User: The target is a DUF6950 family protein from Sphingomonas, possibly just one domain of it: MTALGEFLRNAALDRSPWNCSTMPADWCMSLGFPDFAAQWRGIVDPAECEAAPAEAGGLAILWARGIADGLDEATAPFMPGDIGVISLYGFEGGGIYTGDKWALRRPRGVVCSQIPDSAIIAAWRPWAR

The starting binder is a nanobody: QVQLVESGGGSVQAGGSLRLSCAASGVIGSIERMGWFRQAPGKQREFVAAIRWDDGRTYYADSVKGRFTITRDNAKNTMYLQMDSLKPEDTAVYYCNALIEEEEGIYYEYWGQGTQVTVSS

Predicted complex (target, then binder):
Amino acid sequence: MTALGEFLRNAALDRSPWNCSTMPADWCMSLGFPDFAAQWRGIVDPAECEAAPAEAGGLAILWARGIADGLDEATAPFMPGDIGVISLYGFEGGGIYTGDKWALRRPRGVVCSQIPDSAIIAAWRPWAR
Amino acid sequence: QVQLVESGGGSVQAGGSLRLSCAASGVIGSIERMGWFRQAPGKQREFVAAIRWDDGRTYYADSVKGRFTITRDNAKNTMYLQMDSLKPEDTAVYYCNALIEEEEGIYYEYWGQGTQVTVSS
């Protein structure tokens, strides 16, 4: 299993507080990048979790501000380890591309789903530099 | 490798009935739930019905409640959709969906290729 696969298994068992940015941010940190979510990773209360993306104008804009120039932008076709913001039928969340599915942190654990490329509204590629 | 195979689609007159089946093969983990979605031409895919695998609890979209019945056969990893009192607006491609826990805390969502249901007025 790849480094990403090992990371996701550990994330699935992690009981720590989380939001829709923390798992993708932890993934980037595991590859040696700064925590792009440092300013909002502590927001795990449901009411506060809605405020930070809304004030930024959406989750993708919030991520772009936190990432700044620290990660290269990505577009389809995606590569395993890419991070992205998914917007689909009123859902907005952060995920990690696994090579055919996107992994997202959910209350029960990690859910890996097929997501159409058109629903990925922003993405970045955290290569080891 | 998990595969979901739908069957039972076809053409029927309004007021008629059809029974769809979806068999899951290659399941390594535990099925959490299975369900049906449908997509009519020019429309977004919409939820139809679901069944929770452990206790058989069912969920239905309002548009099909009372006309459609979802059931399961745990031993065969198969679910069924009995569609009665069919209307032209039920015309769509019907997709099987499954959520399967393959490792502790890691859930994979799978889709079938779809089966066409056509209801003539």
């Amino acid at each position: 299993m790849t480094a990403l696969g090992e990371f996701l298994r550990n994330a699935a068992l992690d009981r720590s507080p989380w939001n829709c940015s923390t798992m993708p941010a932890d993934w980037c940190m595991s590859l040696g990048f700064p925590d792009f979510a440092a300013q909002w990773r502590g927001i795990v209360d449901p009411a506060e979790c809605e405020a930070a993306p809304a004030e930024a104008g959406g989750l993708a804009i919030l991520w772009a501000r936190g990432i700044a120039d620290g990660l290269d932008e990505a577009t389809a076709p995606f590569m395993p380890g890419d991070i992205g913001v998914i917007s689909l039928y009123g859902f907005e969340g952060g995920g990690i591309y696994t090579g055919d599915k996107w992994a997202l942190r959910r209350p029960r654990g990690v859910v890996c789903s097929q997501i159409p490329d058109s629903a990925i509204i922003a993405a970045w590629r955290p290569w080891a530099r | 490798q998990v595969q979901l195979v739908e069957s039972g689609g076809g053409s029927v007159q309004a007021g008629g009935s059809l029974r769809l089946s979806c068999a899951a093969s290659g399941v390594i983990g535990s099925i959490e739930r299975m369900g049906w979605f449908r997509q009519a031409p020019g429309k977004q895919r919409e939820f139809v019905a679901a069944i929770r695998w452990d206790d058989g609890r069912t969920y239905y979209a309002d548009s099909v409640k009372g006309r459609f019945t979802i059931t399961r056969d745990n031993a065969k990893n198969t679910m069924y959709l009995q569609m009665d009192s069919l209307k032209p607006e039920d015309t769509a491609v019907y997709y099987c969906n499954a959520l399967i826990e393959e490792e502790e805390g890691i859930y994979y969502e799978y889709w079938g290729q779809g089966t066409q249901v056509t209801v003539s007025s």

Where do they meet?

Expert: The site includes the target's helical Leu8, Arg9, Ala12 and Leu13, strand residues Val110 to Ser113, and loop residues Tyr89, Lys101, Arg108 and Gly109. The binder's CDR3 pairs backbone to backbone with that strand and touches the helix. Numbering is sequential along each chain, without an antibody scheme. All structures and outcomes here come from computation, and no affinity is measured.

User: Each candidate is compared with the best design so far, the parent sequence. What do the binder substitutions p.Gly105Pro and p.Tyr108Gln do?

Expert: Gly105 makes a backbone hydrogen bond with target Val110, and Tyr108 rests against target Lys101 and Cys112. Predicted affinity falls sharply, and no reliable pose emerges. Proline lacks a backbone NH and may disrupt the pairing, while glutamine gives up an aromatic surface.

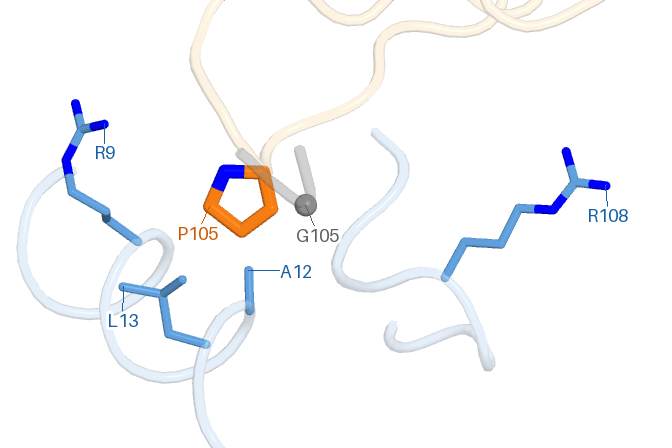
Here p.Gly105Pro appears near target Arg9, Ala12, Leu13 and Arg108, with the old side chain gray, the new orange and target residues blue. Each close-up shows one of several predicted models, with close polar atoms joined by dashes; the description keeps to bonds found in a majority of the models.

User: What about p.Glu32Tyr, p.Ile106Asn and p.Glu109Asp?

Expert: Glu32 in CDR1 forms a salt bridge with target Arg108, Ile106 sits against target Arg9 and Ala12, and Glu109 hydrogen-bonds to target Lys101, Cys112 and Ser113. The combination is predicted to be very harmful. Its placement is uncertain, but losing a charge pair or a hydrophobic contact could contribute.

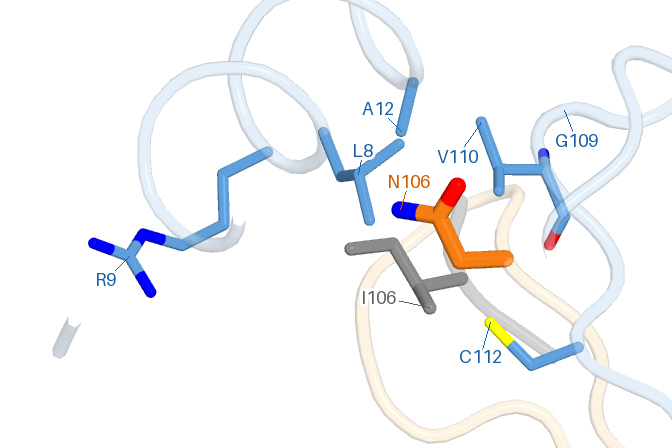
Overlaid on the parent's pose, p.Ile106Asn is shown with target Leu8, Arg9, Ala12 and Val110.

User: And p.Gly105Thr with p.Tyr107Gln?

Expert: Both original residues bond to the backbone of target Val110, and Tyr107 also pairs with target Cys112 and covers Val111. Predicted affinity is much lower, without a trustworthy pose. Losing the ring could weaken packing over the strand, though threonine may share the blame.

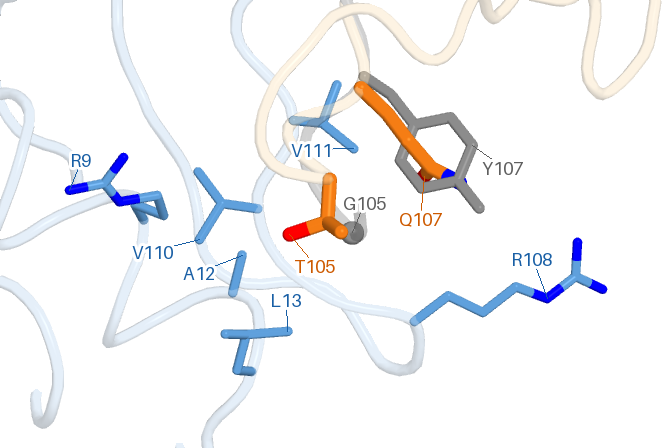
This view shows p.Tyr107Gln and p.Gly105Thr with target Ala12, Leu13, Arg108 and Val111.

User: How do p.Ser30Arg and p.Gly105Lys fare?

Expert: Ser30 in CDR1 has no stable target contact, and Gly105 offers only its backbone bond. Predicted affinity rises, and this becomes the parent sequence. Lys105 keeps the bond and adds contact with target Ala12 and Leu13, probably through its hydrocarbon stem. Arg30 gains no lasting contact, so lysine is the likelier contributor.

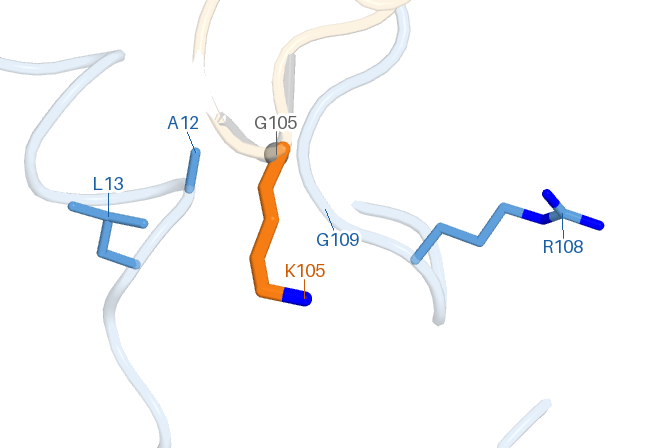
The substitution p.Gly105Lys is drawn beside target Ala12, Leu13, Arg108 and Gly109.

User: What happens with p.Glu103Tyr and p.Ile106His?

Expert: In the new parent, Glu103 forms a salt bridge with target Arg9, and Ile106 touches Arg9 and Ala12. Predicted affinity falls steeply, leaving the pose unresolved. Tyrosine removes the charge, and histidine may be too polar or poorly shaped for this helix face.

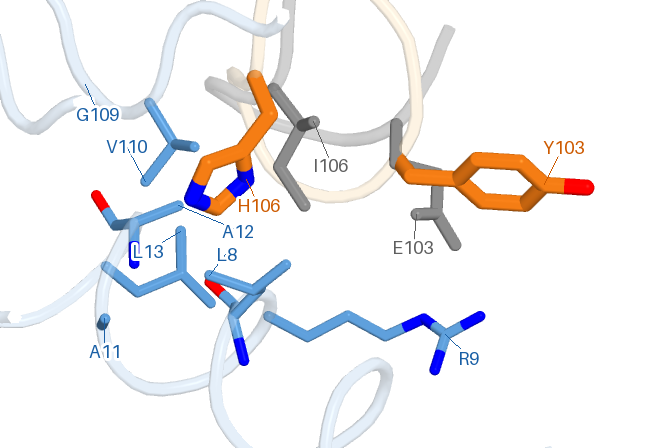
On the parent's pose, p.Ile106His and p.Glu103Tyr appear with target Leu8, Arg9, Ala12 and Leu13.

User: Consider p.Ile106Val, p.Tyr107Ser, p.Tyr108Leu and p.Glu109Ile.

Expert: Ile106 meets the target helix, Tyr107 lies against target Arg108 and Val111, Tyr108 against Lys101 and Cys112, and Glu109 bonds to Lys101, Cys112 and Ser113. Together the substitutions are predicted to be severely harmful, with no dependable placement. Removing two rings and a polar side chain probably strips away too much of the binding surface.

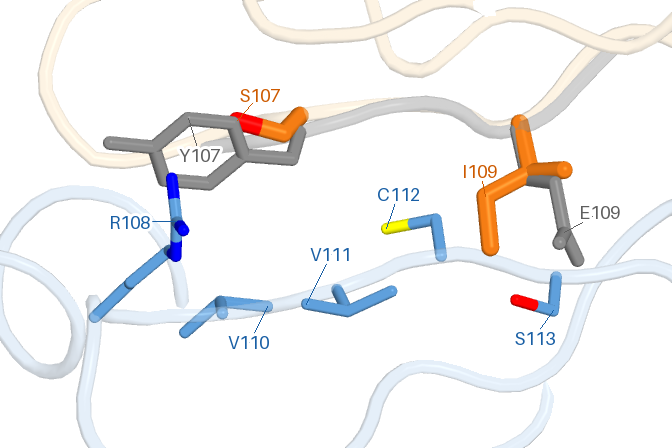
Superimposed on the parent's pose, p.Tyr107Ser and p.Glu109Ile are shown along target Val110 to Ser113.

User: What of p.Glu32Asp, p.Glu104Pro and p.Tyr107Phe?

Expert: Glu32 and Tyr107 both contact target Arg108, while Glu104 leans on target Leu13. Predicted affinity is higher, so all three are carried forward. Asp32 keeps the salt bridge, Phe107 keeps the backbone bonds and Arg108 contact, and Pro104 only grazes target Ala12 and Leu13. The contacts do not explain the gain, although proline might stiffen the loop usefully.

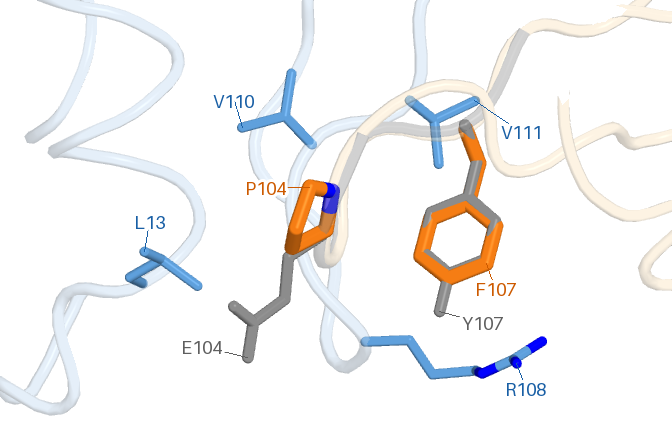
The close-up shows p.Tyr107Phe and p.Glu104Pro with target Leu13, Arg108, Val110 and Val111.

User: And p.Leu99His, p.Ile106Arg, p.Phe107Thr and p.Tyr110Asn?

Expert: Leu99 brushes target Val111, Ile106 nestles against Arg9, Ala12 and Val110, Phe107 meets Arg108, and the binder's Tyr110 touches Lys101. Predicted affinity falls a long way, and no convincing complex forms in the model. Arginine near target Arg9 could be repelled, and the lost rings may also matter.

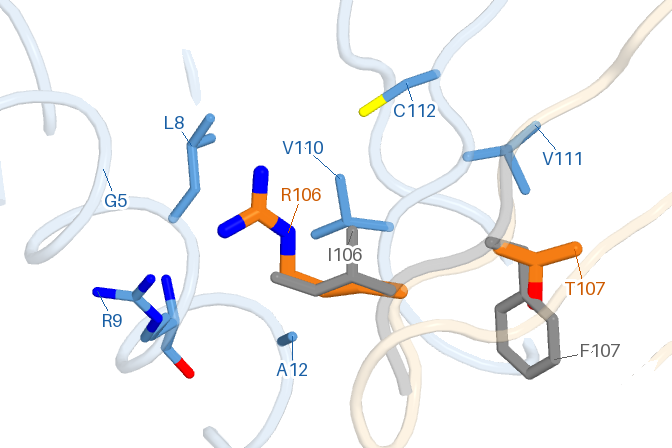
Placed on the parent's pose, p.Ile106Arg and p.Phe107Thr appear with target Leu8, Arg9, Ala12 and Val111.

User: What do p.Arg52Met, p.Asp54Glu and p.Arg57Ser do?

Expert: None of these CDR2 residues contacts the target consistently. The set is predicted to be harmless but no improvement, so the parent sequence stays. Met52 just reaches target Arg108, and the others still lack stable contacts, suggesting that CDR2 is peripheral.

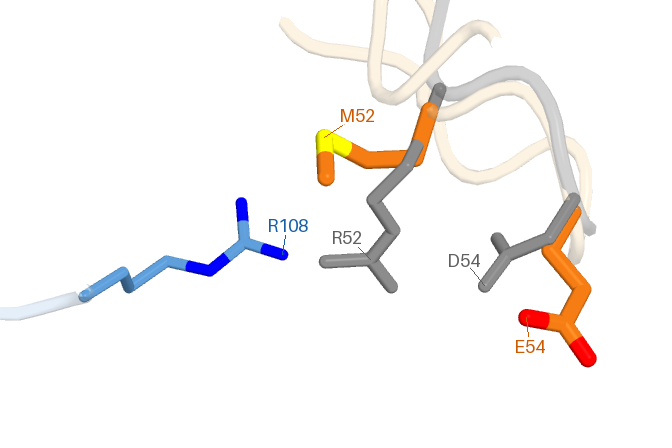
Here p.Arg52Met and p.Asp54Glu are drawn with target Arg108.

User: How about p.Arg30His, p.Lys105Ile, p.Ile106His and p.Tyr110Lys?

Expert: Arg30 has no regular partner, Lys105 and Ile106 cover the target helix, and Tyr110 contacts target Lys101. Predicted affinity is far lower, and the pose cannot be trusted. Histidine at 106 is again a suspect, as is placing lysine near target Lys101.

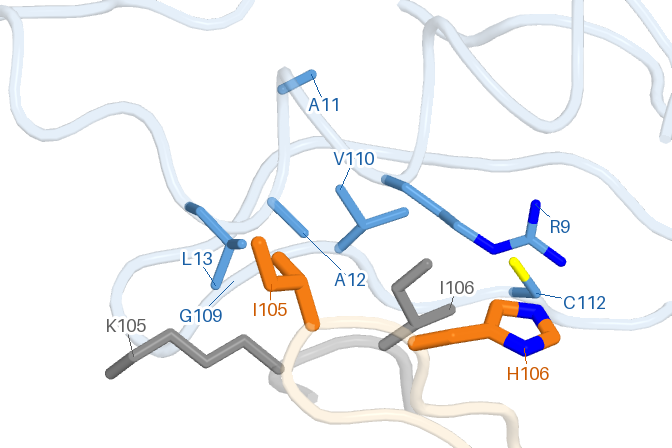
Overlaid on the parent's pose, p.Lys105Ile and p.Ile106His are shown with target Arg9, Ala12, Leu13 and Val110.

User: And p.Arg30Thr, p.Arg33Lys, p.Arg52Leu and p.Arg57Ser?

Expert: These CDR1 and CDR2 arginines have no persistent target contacts. Replacing them is predicted to be helpful, and this candidate becomes the parent sequence. The new residues make none either, so contacts cannot account for it. Less positive charge might suit a site bearing arginines and lysine, though the earlier candidate lacking Arg52 and Arg57 shows no gain.

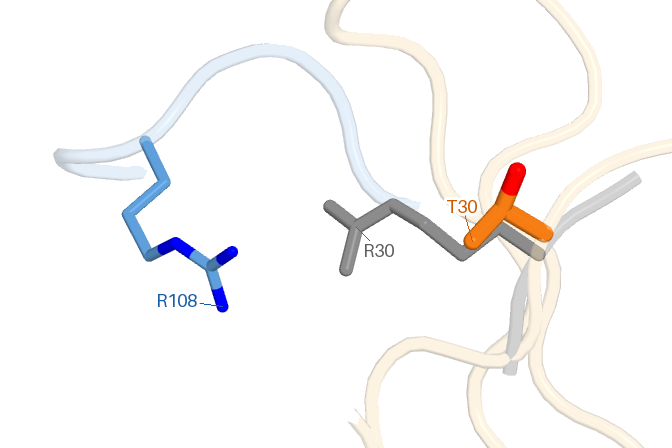
The substitution p.Arg30Thr is shown with target Arg108.

User: What follows from p.Leu99Ser and p.Ile106Phe?

Expert: Leu99 lightly touches target Val111, and Ile106 now fits against target Leu8, Arg9 and Ala12. Predicted affinity falls substantially. Ser99 loses its contact, yet Phe106 additionally reaches target Val110 and Cys112, and Phe107 gains Val111. Extra contact need not mean a better fit: the ring may crowd the space between helix and strand, or Leu99 may support the loop.

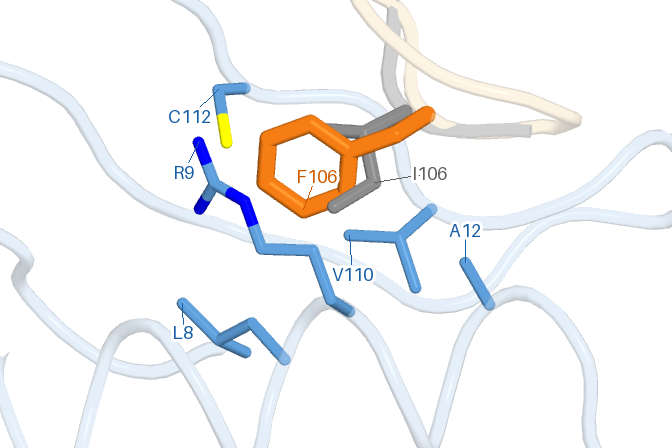
This view shows p.Ile106Phe among target Leu8, Arg9, Ala12, Val110 and Cys112.

User: Take p.Glu103Gln, p.Lys105Ala, p.Phe107Tyr and p.Tyr110Leu.

Expert: Glu103 pairs with target Arg9, Lys105 spans Ala12 and Leu13, Phe107 lies against Arg108, and Tyr110 skims Lys101. The result is predicted to be strongly harmful. Gln103 loses the salt bridge, Ala105 no longer reaches Leu13, Tyr107 trades Arg108 for Val111, and Leu110 still skims Lys101. The binder's Glu109 also loses its bond to Lys101 and its packing against Ser113. These losses probably add up.

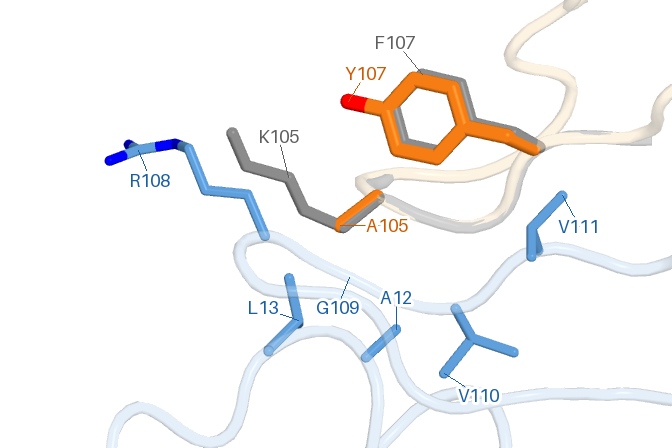
Both p.Phe107Tyr and p.Lys105Ala appear with target Ala12, Leu13, Arg108 and Val111.

User: What about p.Thr30Asn, p.Pro104Glu, p.Lys105Gly and p.Phe107Asp?

Expert: Thr30 has no stable contact, Pro104 grazes the target helix, Lys105 rests on it, and Phe107 meets target Arg108. Predicted affinity is considerably lower. The backbone bonds survive and Glu104 regains target Leu13, but Gly105 loses the helix contacts and Asp107 touches Val111 instead of Arg108. Backbone pairing apparently needs side-chain support.

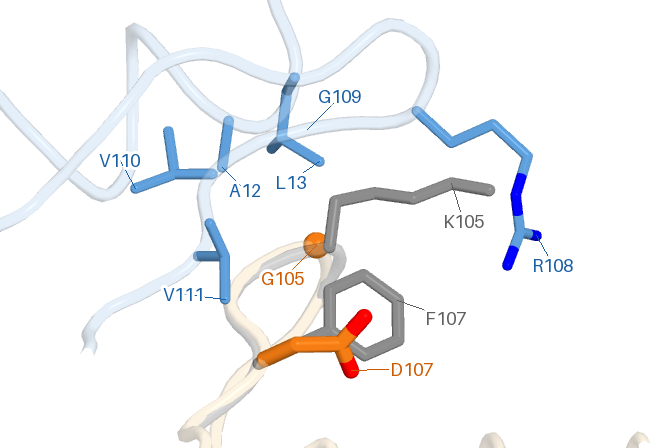
The close-up shows p.Lys105Gly and p.Phe107Asp with target Ala12, Leu13, Arg108 and Val111.

User: And just p.Thr30Asn with p.Phe107Asp?

Expert: Again, only Phe107 has steady contacts, with target Arg108 and the strand backbone. Predicted affinity falls heavily even with Pro104 and Lys105 retained. Asp107 keeps the backbone bonds but forms no salt bridge with Arg108. Asn30 still has no partner, so the lost ring is the probable cause.

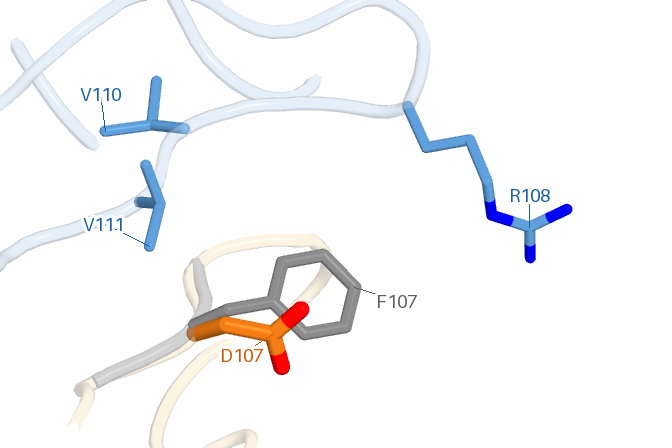
Here p.Phe107Asp is drawn beside target Arg108, Val110 and Val111.

User: Which design is best overall?

Expert: It is the candidate that introduces Thr30, Lys33, Leu52 and Ser57, while inheriting Asp32, Pro104, Lys105 and Phe107. Its modelled interface is confident, and its predicted affinity is far higher than at the start.

Its sequence is: QVQLVESGGGSVQAGGSLRLSCAASGVIGTIDKMGWFRQAPGKQREFVAAILWDDGSTYYADSVKGRFTITRDNAKNTMYLQMDSLKPEDTAVYYCNALIEEEPKIFYEYWGQGTQVTVSS

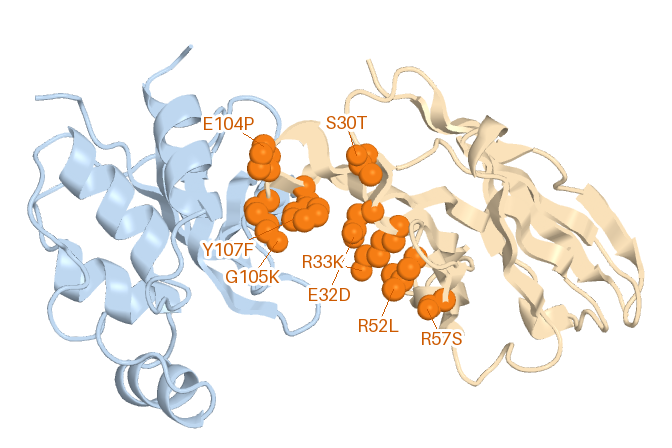
The whole final complex shows the target in pale blue and the binder in pale orange, with side chains that differ from the start as orange spheres.

User: What does this target want from a binder?

Expert: The predictions favor a CDR3 whose residues 105, 107 and 109 pair with the backbone of target Val110 and Cys112. On the helix side, they favor a long side chain such as Lys105 over target Ala12 and Leu13, and the branched, hydrophobic Ile106 against Leu8, Arg9 and Ala12. They also favor aromatic rings at binder positions 107 and 108, against target Arg108 and Lys101 respectively. Acidic residues at binder positions 32 and 103 pair with target Arg108 and Arg9, Glu109 bonds to Ser113, and framework Gln44 rests against target Tyr89.

They argue against replacing Ile106, putting a nonaromatic polar residue at 107, or removing the charge at 103. Because every candidate combines substitutions, these preferences remain inferences from shared patterns.